# Nanobody swaps against a fungal SET domain protein

The target is a SET domain-containing protein from Agaricomycetes, and the sequence may cover just one domain. The nanobody's site consists mostly of loops, with a few strand residues.

Target sequence: MGPKVPPHWPAGLRYTEVYTYHTSVPADARAFIRGTATTSSHAAADDASRHSVGIRRISEAGHPAAGQLGLFATKKIPPRTRIVYYIGEVHADERLESDYDLCLHRFPGGVSIGIDASTVGNEGRFVNDYRGVRQKPNAVFKDERHAASGELRIAIWSGTECIKKGEEILVSYGKGWWTARTQHGEEPPS

Starting nanobody: QVQLVESGGGVVQPGRSLRLSCAASGFTGNKGVSGWYRQAPGKQRELVASILNRFGETNYADSVKGRFTISRDNSKNTMYLQMNSLKPEDTAVYYCATMRLMSSSPKPYWGQGTQVTVSS

This is the structural model for those sequences.
Amino acid sequence: MGPKVPPHWPAGLRYTEVYTYHTSVPADARAFIRGTATTSSHAAADDASRHSVGIRRISEAGHPAAGQLGLFATKKIPPRTRIVYYIGEVHADERLESDYDLCLHRFPGGVSIGIDASTVGNEGRFVNDYRGVRQKPNAVFKDERHAASGELRIAIWSGTECIKKGEEILVSYGKGWWTARTQHGEEPPS
Amino acid sequence: QVQLVESGGGVVQPGRSLRLSCAASGFTGNKGVSGWYRQAPGKQRELVASILNRFGETNYADSVKGRFTISRDNSKNTMYLQMNSLKPEDTAVYYCATMRLMSSSPKPYWGQGTQVTVSS
């Protein structure tokens, strides 16, 4: 029996608190990510410490994501605090149609592992980019090993200031691939 | 399947204006970045302008600042480049491109290009 679905969770989207491993993930990559983790889901839940967030529809007309769902603090979140993990389907194939595919790990042979939350995930997938809402993000993605299981994850953490009750949790999705590709000399296809 | 189609190119005199459009289909990346590149004969393709698809932050090459304006109409899934005070040096094939900001394997999509020629 899966966990209870949070309020405002969209129909047709599966809620989970544990990774789903797609068959595209090579066995050695899967072992690396799992560490000592079991396939049991009970070690992934941190039910006492993650409950400062809620999913709400964004109604402010000037917001870049108006009409979409966002992730909001339901009580004050102290600075430098883990808020929630980014849970979804762990995969190694291309997910060209997904807007929710976060890079988890890149191996030296070019194998790239992502967490795709387009069809299955948790509250973390509703975090929006800060641009057009704040001058800077109030939260950050951080990769880390889950202490109880050893599983490699990405978590959303508050930054150097607290996040007040009712505030939207906002991250940077990164500086954009344009800057990184230009610096590393990658050229568009011809 | 993501497809990008540029339009609005042509032949114009120096000092005139053109507006390029890039219509996207199959694209669902409201968490993406889009932009215009140009390539003049014998030169490398260069970034002209970029815009965050949903959030509107823009960036411009120094050679076009103050003359070109990038914008996006999210309801039409269309990006524009308003090119004012055109110079012969702006002559190039202009390509639109887009990419998702959140991707484990980032891959740009490119249009086929539209010619802009600025000459007397």

All structures here are models, and every effect on binding comes from a calculation rather than a measurement. Residues are numbered sequentially along each chain, with no antibody numbering scheme. Each candidate is made from, and compared with, the working design: the best sequence so far.

## 1. M99Y

Q: What does the swap M99Y, in the binder's CDR3, do?

A: Predicted affinity is about unchanged. Tyrosine rests against target W177, as methionine does. Binder Y37 gains a contact with target T182, while binder R100 loses its salt bridge to target D99. The aromatic ring brings no evident net benefit, and the start remains the working design.

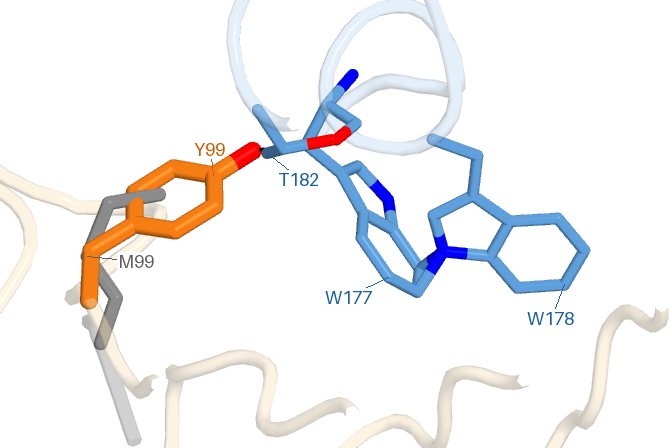
M99Y near target W177, W178 and T182, with the old side chain gray, the new one orange and target residues blue. Dashes in these pictures mark polar contacts in a single prediction; the description keeps to bonds found in a majority of the models.

## 2. M99Q

Q: How does M99Q fare at the same position?

A: Predicted affinity increases. Glutamine keeps the packing against target W177 and adds hydrogen bonds to its backbone and side chain. Binder W110 also reaches W177. Glutamine is about as long as methionine, so its amide probably adds polar bonds without sacrificing fit. The swap is carried forward.

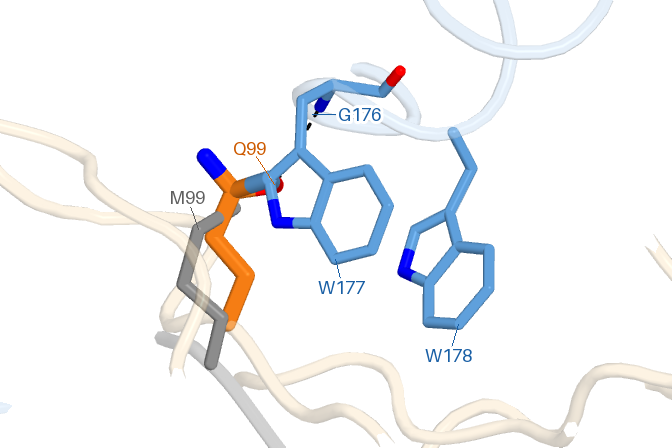
M99Q beside target G176, W177 and W178.

## 3. S34P and P108V

Q: What follows from S34P in CDR1 together with P108V in CDR3?

A: Predicted affinity decreases sharply. In the working design, binder S34 grazes target W178 and binder P108 lies against target W177. The candidate cannot be placed reliably on the target. Adding one proline and removing another may reshape both loops, but their effects cannot be separated. Neither swap is kept.

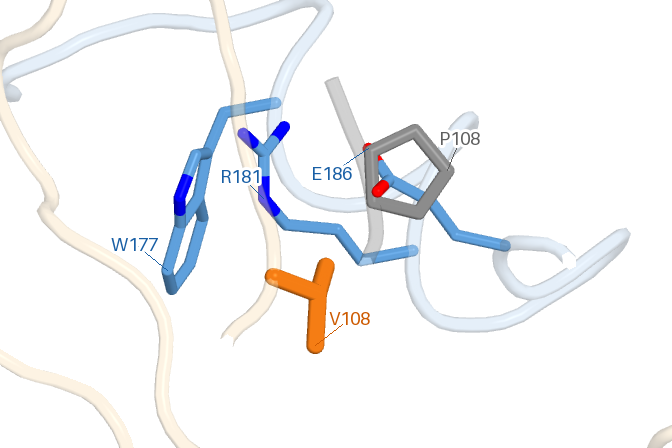
P108V with target W177, R181 and E186.

## 4. R54W and L101S

Q: What happens with R54W in CDR2 and L101S in CDR3?

A: The pair decreases predicted affinity and is dropped. Binder R54 hydrogen-bonds to target Q68 and N128; tryptophan instead bonds to the backbone of target P64 and packs around it. Binder L101 sits against target Y173 and K175, which the small, polar serine hardly reaches. Binder Q99 also loses its bond to the target W177 backbone. Lost hydrophobic packing is a plausible cause, though either swap could contribute.

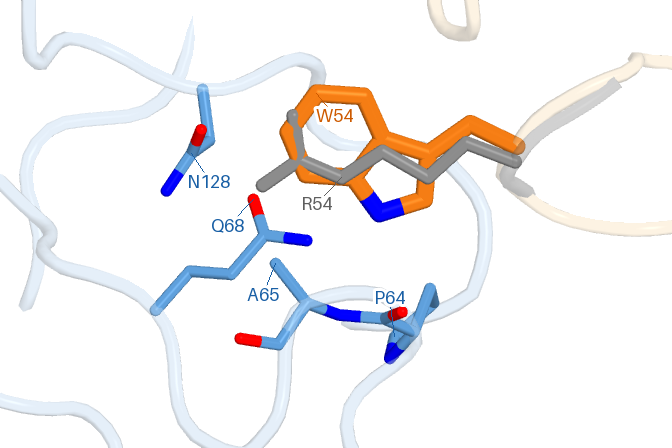
R54W among target P64, A65, Q68 and N128.

## 5. G35K and R100H

Q: How does G35K in CDR1 combine with R100H in CDR3?

A: Predicted affinity decreases, so the working design stands. Binder G35 lies at the edge of target W178, while binder R100 bonds to the backbone of target L96 and S98 and pairs with target D99. The candidate's contacts are uncertain. Histidine may be too short for those bonds, or lysine may crowd the space left by glycine.

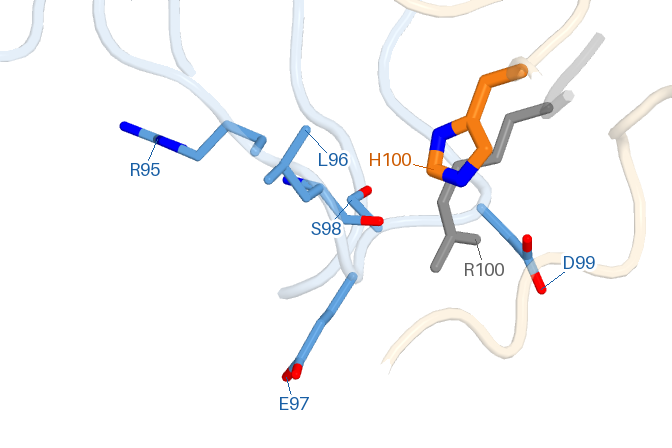
R100H beside the target stretch from R95 to D99.

## 6. S34R and M102G

Q: What is the effect of S34R in CDR1 with M102G in CDR3?

A: There is a large decrease in predicted affinity. Binder S34 makes little contact, but binder M102 nestles among target Y86, L102, F141 and Y173. No dependable binding mode emerges for the candidate. Glycine would leave that hydrophobic pocket empty, and the bulky arginine may do its own harm. Both swaps are discarded.

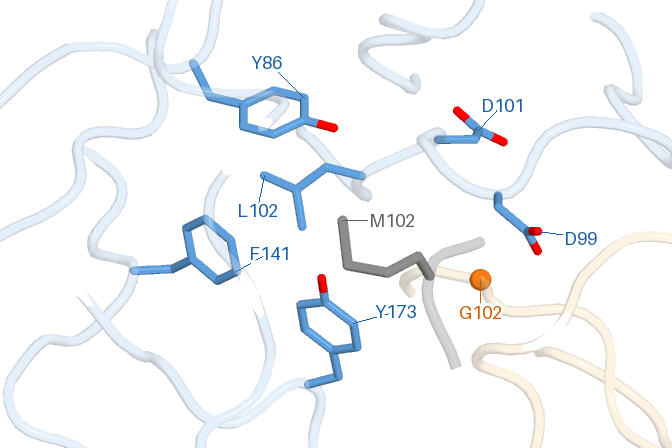
M102G, overlaid on the earlier design's pose, with target Y86, L102, F141 and Y173.

## 7. R54F, F55M, R100K and P108D

Q: What comes of R54F and F55M in CDR2, plus R100K and P108D in CDR3?

A: Together they increase predicted affinity, and all four enter the working design. Binder K100 gives up arginine's salt bridge but bonds to the backbone of target R95 as well as L96 and S98. Binder D108 trades proline's packing against target W177 for a salt bridge with target R181.

CDR2 loses contacts: F54 lacks arginine's hydrogen bonds and only brushes target P64, while M55 keeps P64 but loses target D129 and Y173. This hints that the gain comes from CDR3, although no swap is tested alone.

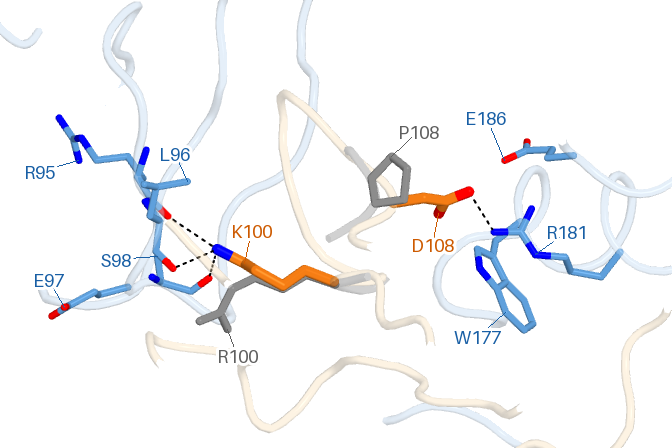
R100K and P108D with target R95, L96, S98, W177 and R181.

## 8. S103Y

Q: What does S103Y do in the middle of CDR3?

A: Predicted affinity decreases greatly, and serine stays. Binder S103 forms a backbone-to-backbone hydrogen bond with target D101; with tyrosine, the model finds no convincing placement. Such a bond needs the chains close together, and a large ring probably obstructs that approach.

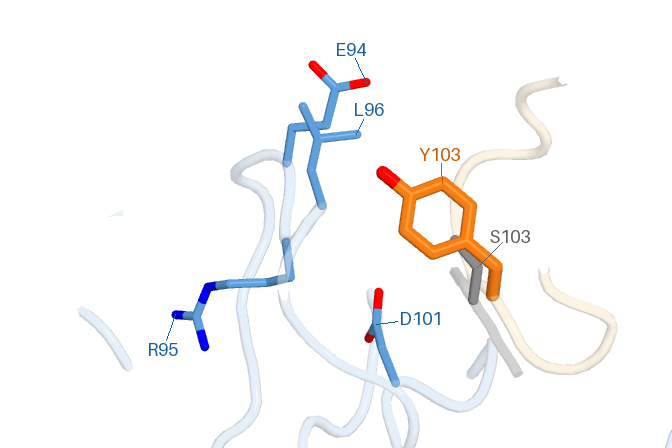
S103Y near target E94, R95, L96 and D101.

## 9. K31W

Q: How does the design respond to K31W in CDR1?

A: A steep decrease in predicted affinity follows. Binder K31 lies along target D99, Y100 and Y173, hydrogen-bonding to Y173 and, through its backbone, to D99. The candidate's position on the target is unresolved. A rigid, broad tryptophan seems a poor substitute for a slender chain with a charged tip, and lysine is retained.

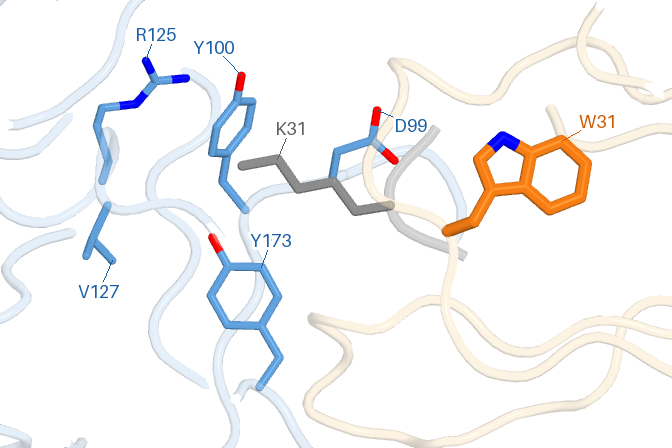
K31W with target D99, Y100 and Y173.

## 10. M55A and S105M

Q: What results from M55A in CDR2 and S105M in CDR3?

A: Predicted affinity increases, and both swaps are carried forward. Binder S105 scarcely meets target R106 and S112, whereas methionine packs against target A92, D93, E94 and S112. Binder A55 keeps target P64 and adds R131. Elsewhere, binder Y37, L47 and N59 gain contacts with the target's W177 and W178 pair. Methionine's longer reach is a likely contributor, but the credit cannot be divided.

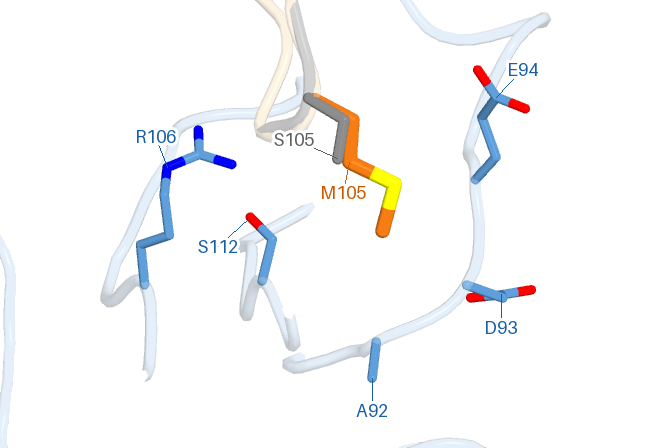
S105M beside target A92, D93, E94, R106 and S112.

## 11. S34G, M102I, S103R and S104D

Q: What happens when S34G in CDR1 joins M102I, S103R and S104D in CDR3?

A: Predicted affinity decreases markedly, and none is kept. Binder S34 is peripheral, but M102 packs against target Y100, L102 and Y173, and binder S103 and S104 both bond to target D101. The candidate has no trustworthy modelled fit. Aspartate may repel target D101, arginine may crowd the backbone pairing, and branched isoleucine may suit the pocket poorly.

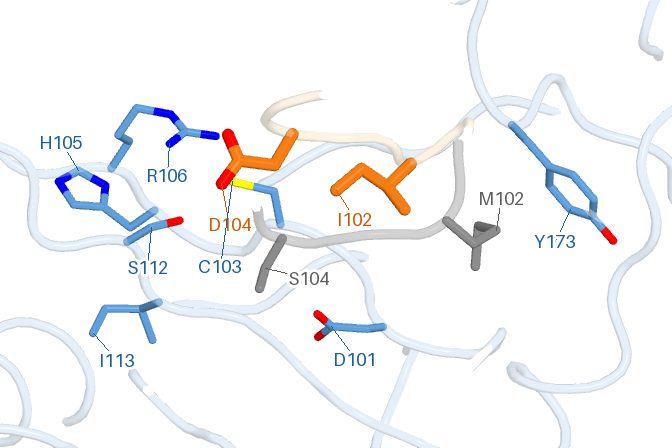
S104D and M102I, overlaid on the earlier design's pose, with target D101, C103, R106 and Y173.

## 12. D108I

Q: What does D108I change near the end of CDR3?

A: Predicted affinity holds roughly steady, so aspartate stays. Both side chains rest against target W177, and aspartate's earlier salt bridge is already absent from the working design's model. Binder K107 loses its pairing with target E94, and binder N59 its contact with target W178, at little apparent net cost. Charge at binder position 108 seems dispensable here.

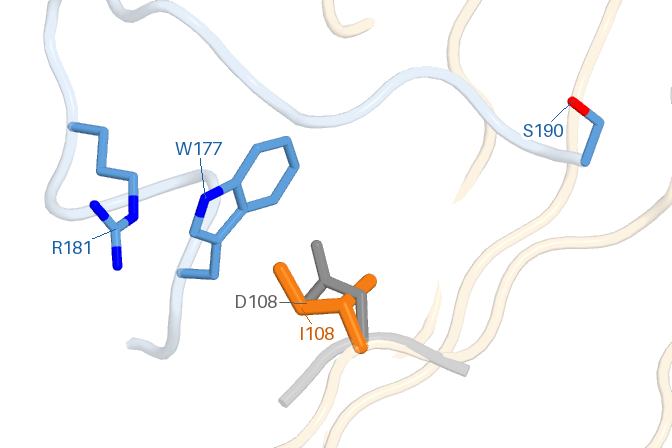
D108I with target W177, R181 and S190.

## 13. L101V

Q: How does L101V in CDR3 fare?

A: It decreases predicted affinity by a wide margin, and leucine is retained. Binder L101 contacts target Y173 and G174, while valine reaches only Y173. Binder Y37 loses target W177, though binder S104 and W110 gain contacts. Valine's shorter reach and branching near the backbone may unsettle the loop, but these modest changes do not fully explain so large a drop.

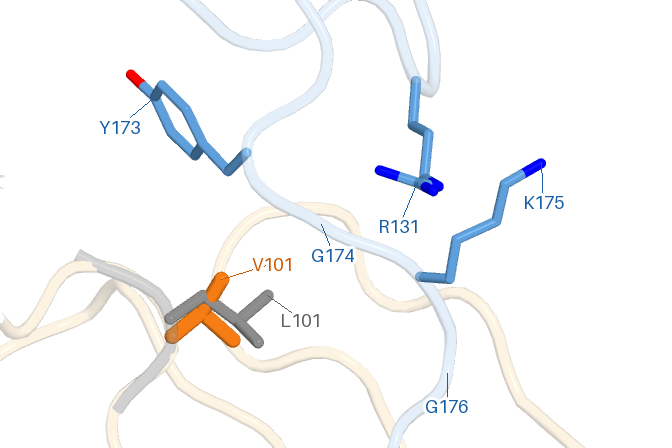
L101V near target R131, Y173, G174 and K175.

## 14. Q99V, L101P, M102R and M105D

Q: What is the combined effect of Q99V, L101P, M102R and M105D, all in CDR3?

A: Predicted affinity decreases steeply, leaving the working design unchanged. All four original residues pack against the target, and the new contacts cannot be assigned with confidence. Valine cannot reproduce glutamine's side-chain bond to target W177, and proline constrains the backbone. Arginine would bring charge into a hydrophobic pocket, while aspartate would face acidic target D93 and E94. Any of these could contribute.

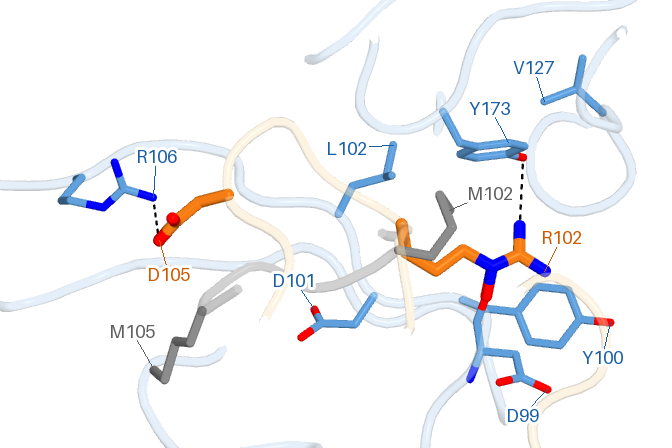
M102R and M105D with target Y100, D101, L102, R106 and Y173.

## 15. N30R, N59R, L101V and S103F

Q: What follows from N30R in CDR1, N59R in CDR2, and L101V and S103F in CDR3?

A: The decrease in predicted affinity is large, and the candidate is set aside. In the working design, binder N30 bonds through its backbone to target D99, and binder N59 touches target W178. No reliable arrangement is found after the swaps. L101V is already costly alone, and S103F resembles S103Y in putting a ring beside target D101. The arginines' effects remain unknown.

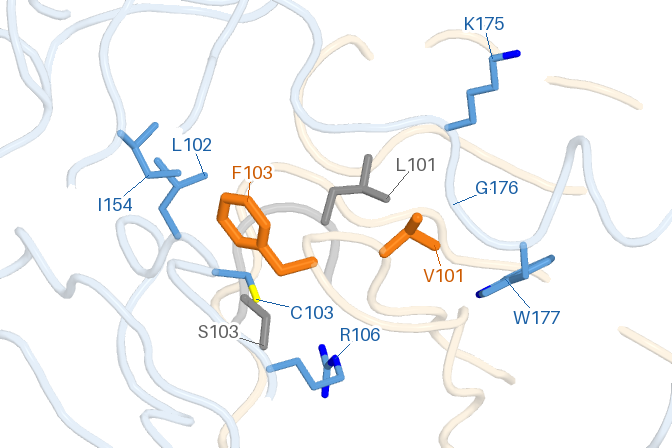
S103F and L101V, overlaid on the earlier design's pose, with target L102, C103, K175 and W177.

## 16. F27Y, K31N, T98E and Q99D

Q: How do F27Y and K31N in CDR1 combine with T98E and Q99D in CDR3?

A: Predicted affinity decreases substantially, and the swaps are not adopted. Binder Y27 loses phenylalanine's contact with target L96. Binder N31 still touches target Y173 but lacks lysine's hydrogen bonds and other packing. Binder T98 skims target W177, whereas E98 has no stable partner. Aspartate at binder position 99 leaves W177 for a salt bridge with target R181, which apparently cannot offset the combined losses.

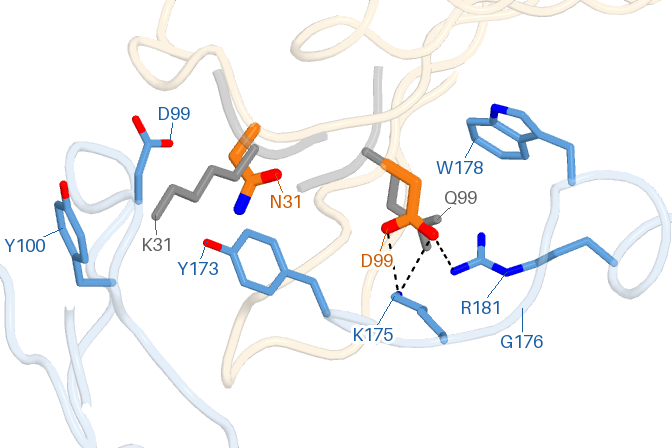
K31N and Q99D with target D99, Y100, Y173 and R181.

## The best design

Candidate 10 is the best overall, with predicted affinity far above the start and a modelled interface of moderate confidence. Relative to the start, it carries R54F, F55A, M99Q, R100K, S105M and P108D.

Final sequence: QVQLVESGGGVVQPGRSLRLSCAASGFTGNKGVSGWYRQAPGKQRELVASILNFAGETNYADSVKGRFTISRDNSKNTMYLQMNSLKPEDTAVYYCATQKLMSSMPKDYWGQGTQVTVSS

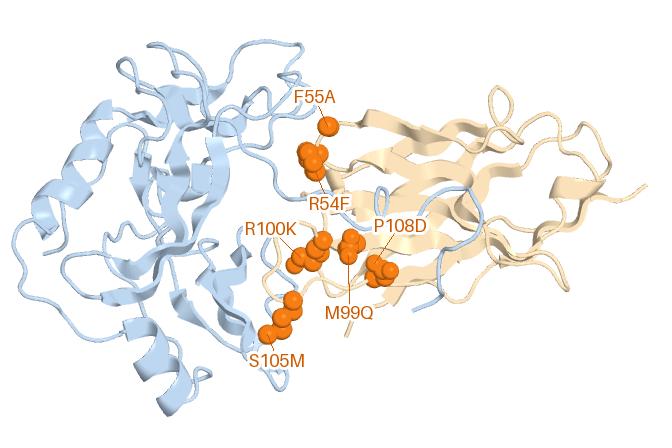
The whole final complex, with the target pale blue, the binder pale orange and side chains that differ from the start as orange spheres.

## What this target wants

The predictions favor an interface carried by binder positions 99 to 105 in CDR3. Glutamine at 99 combines packing with hydrogen bonding at target W177, and lysine or arginine at 100 reaches the target backbone around L96. Leucine at 101 and methionine at 102 supply hydrophobic contact around target Y173. Small serines at 103 and 104 let the loop bond closely to target D101, and methionine at 105 reaches target A92 to E94. Support for positions 100, 102, 104 and 105 comes only from combined swaps.

Outside CDR3, the models favor a slender lysine at binder position 31, against target D99, Y100 and Y173. Binder positions 54, 55 and 108 appear more accommodating.

The clearest predicted penalties come from tryptophan at binder position 31, valine at 101 and tyrosine at 103. More tentatively, the predictions argue against emptying or charging the pocket around binder M102, and against placing acidic side chains opposite target D93, E94 or D101.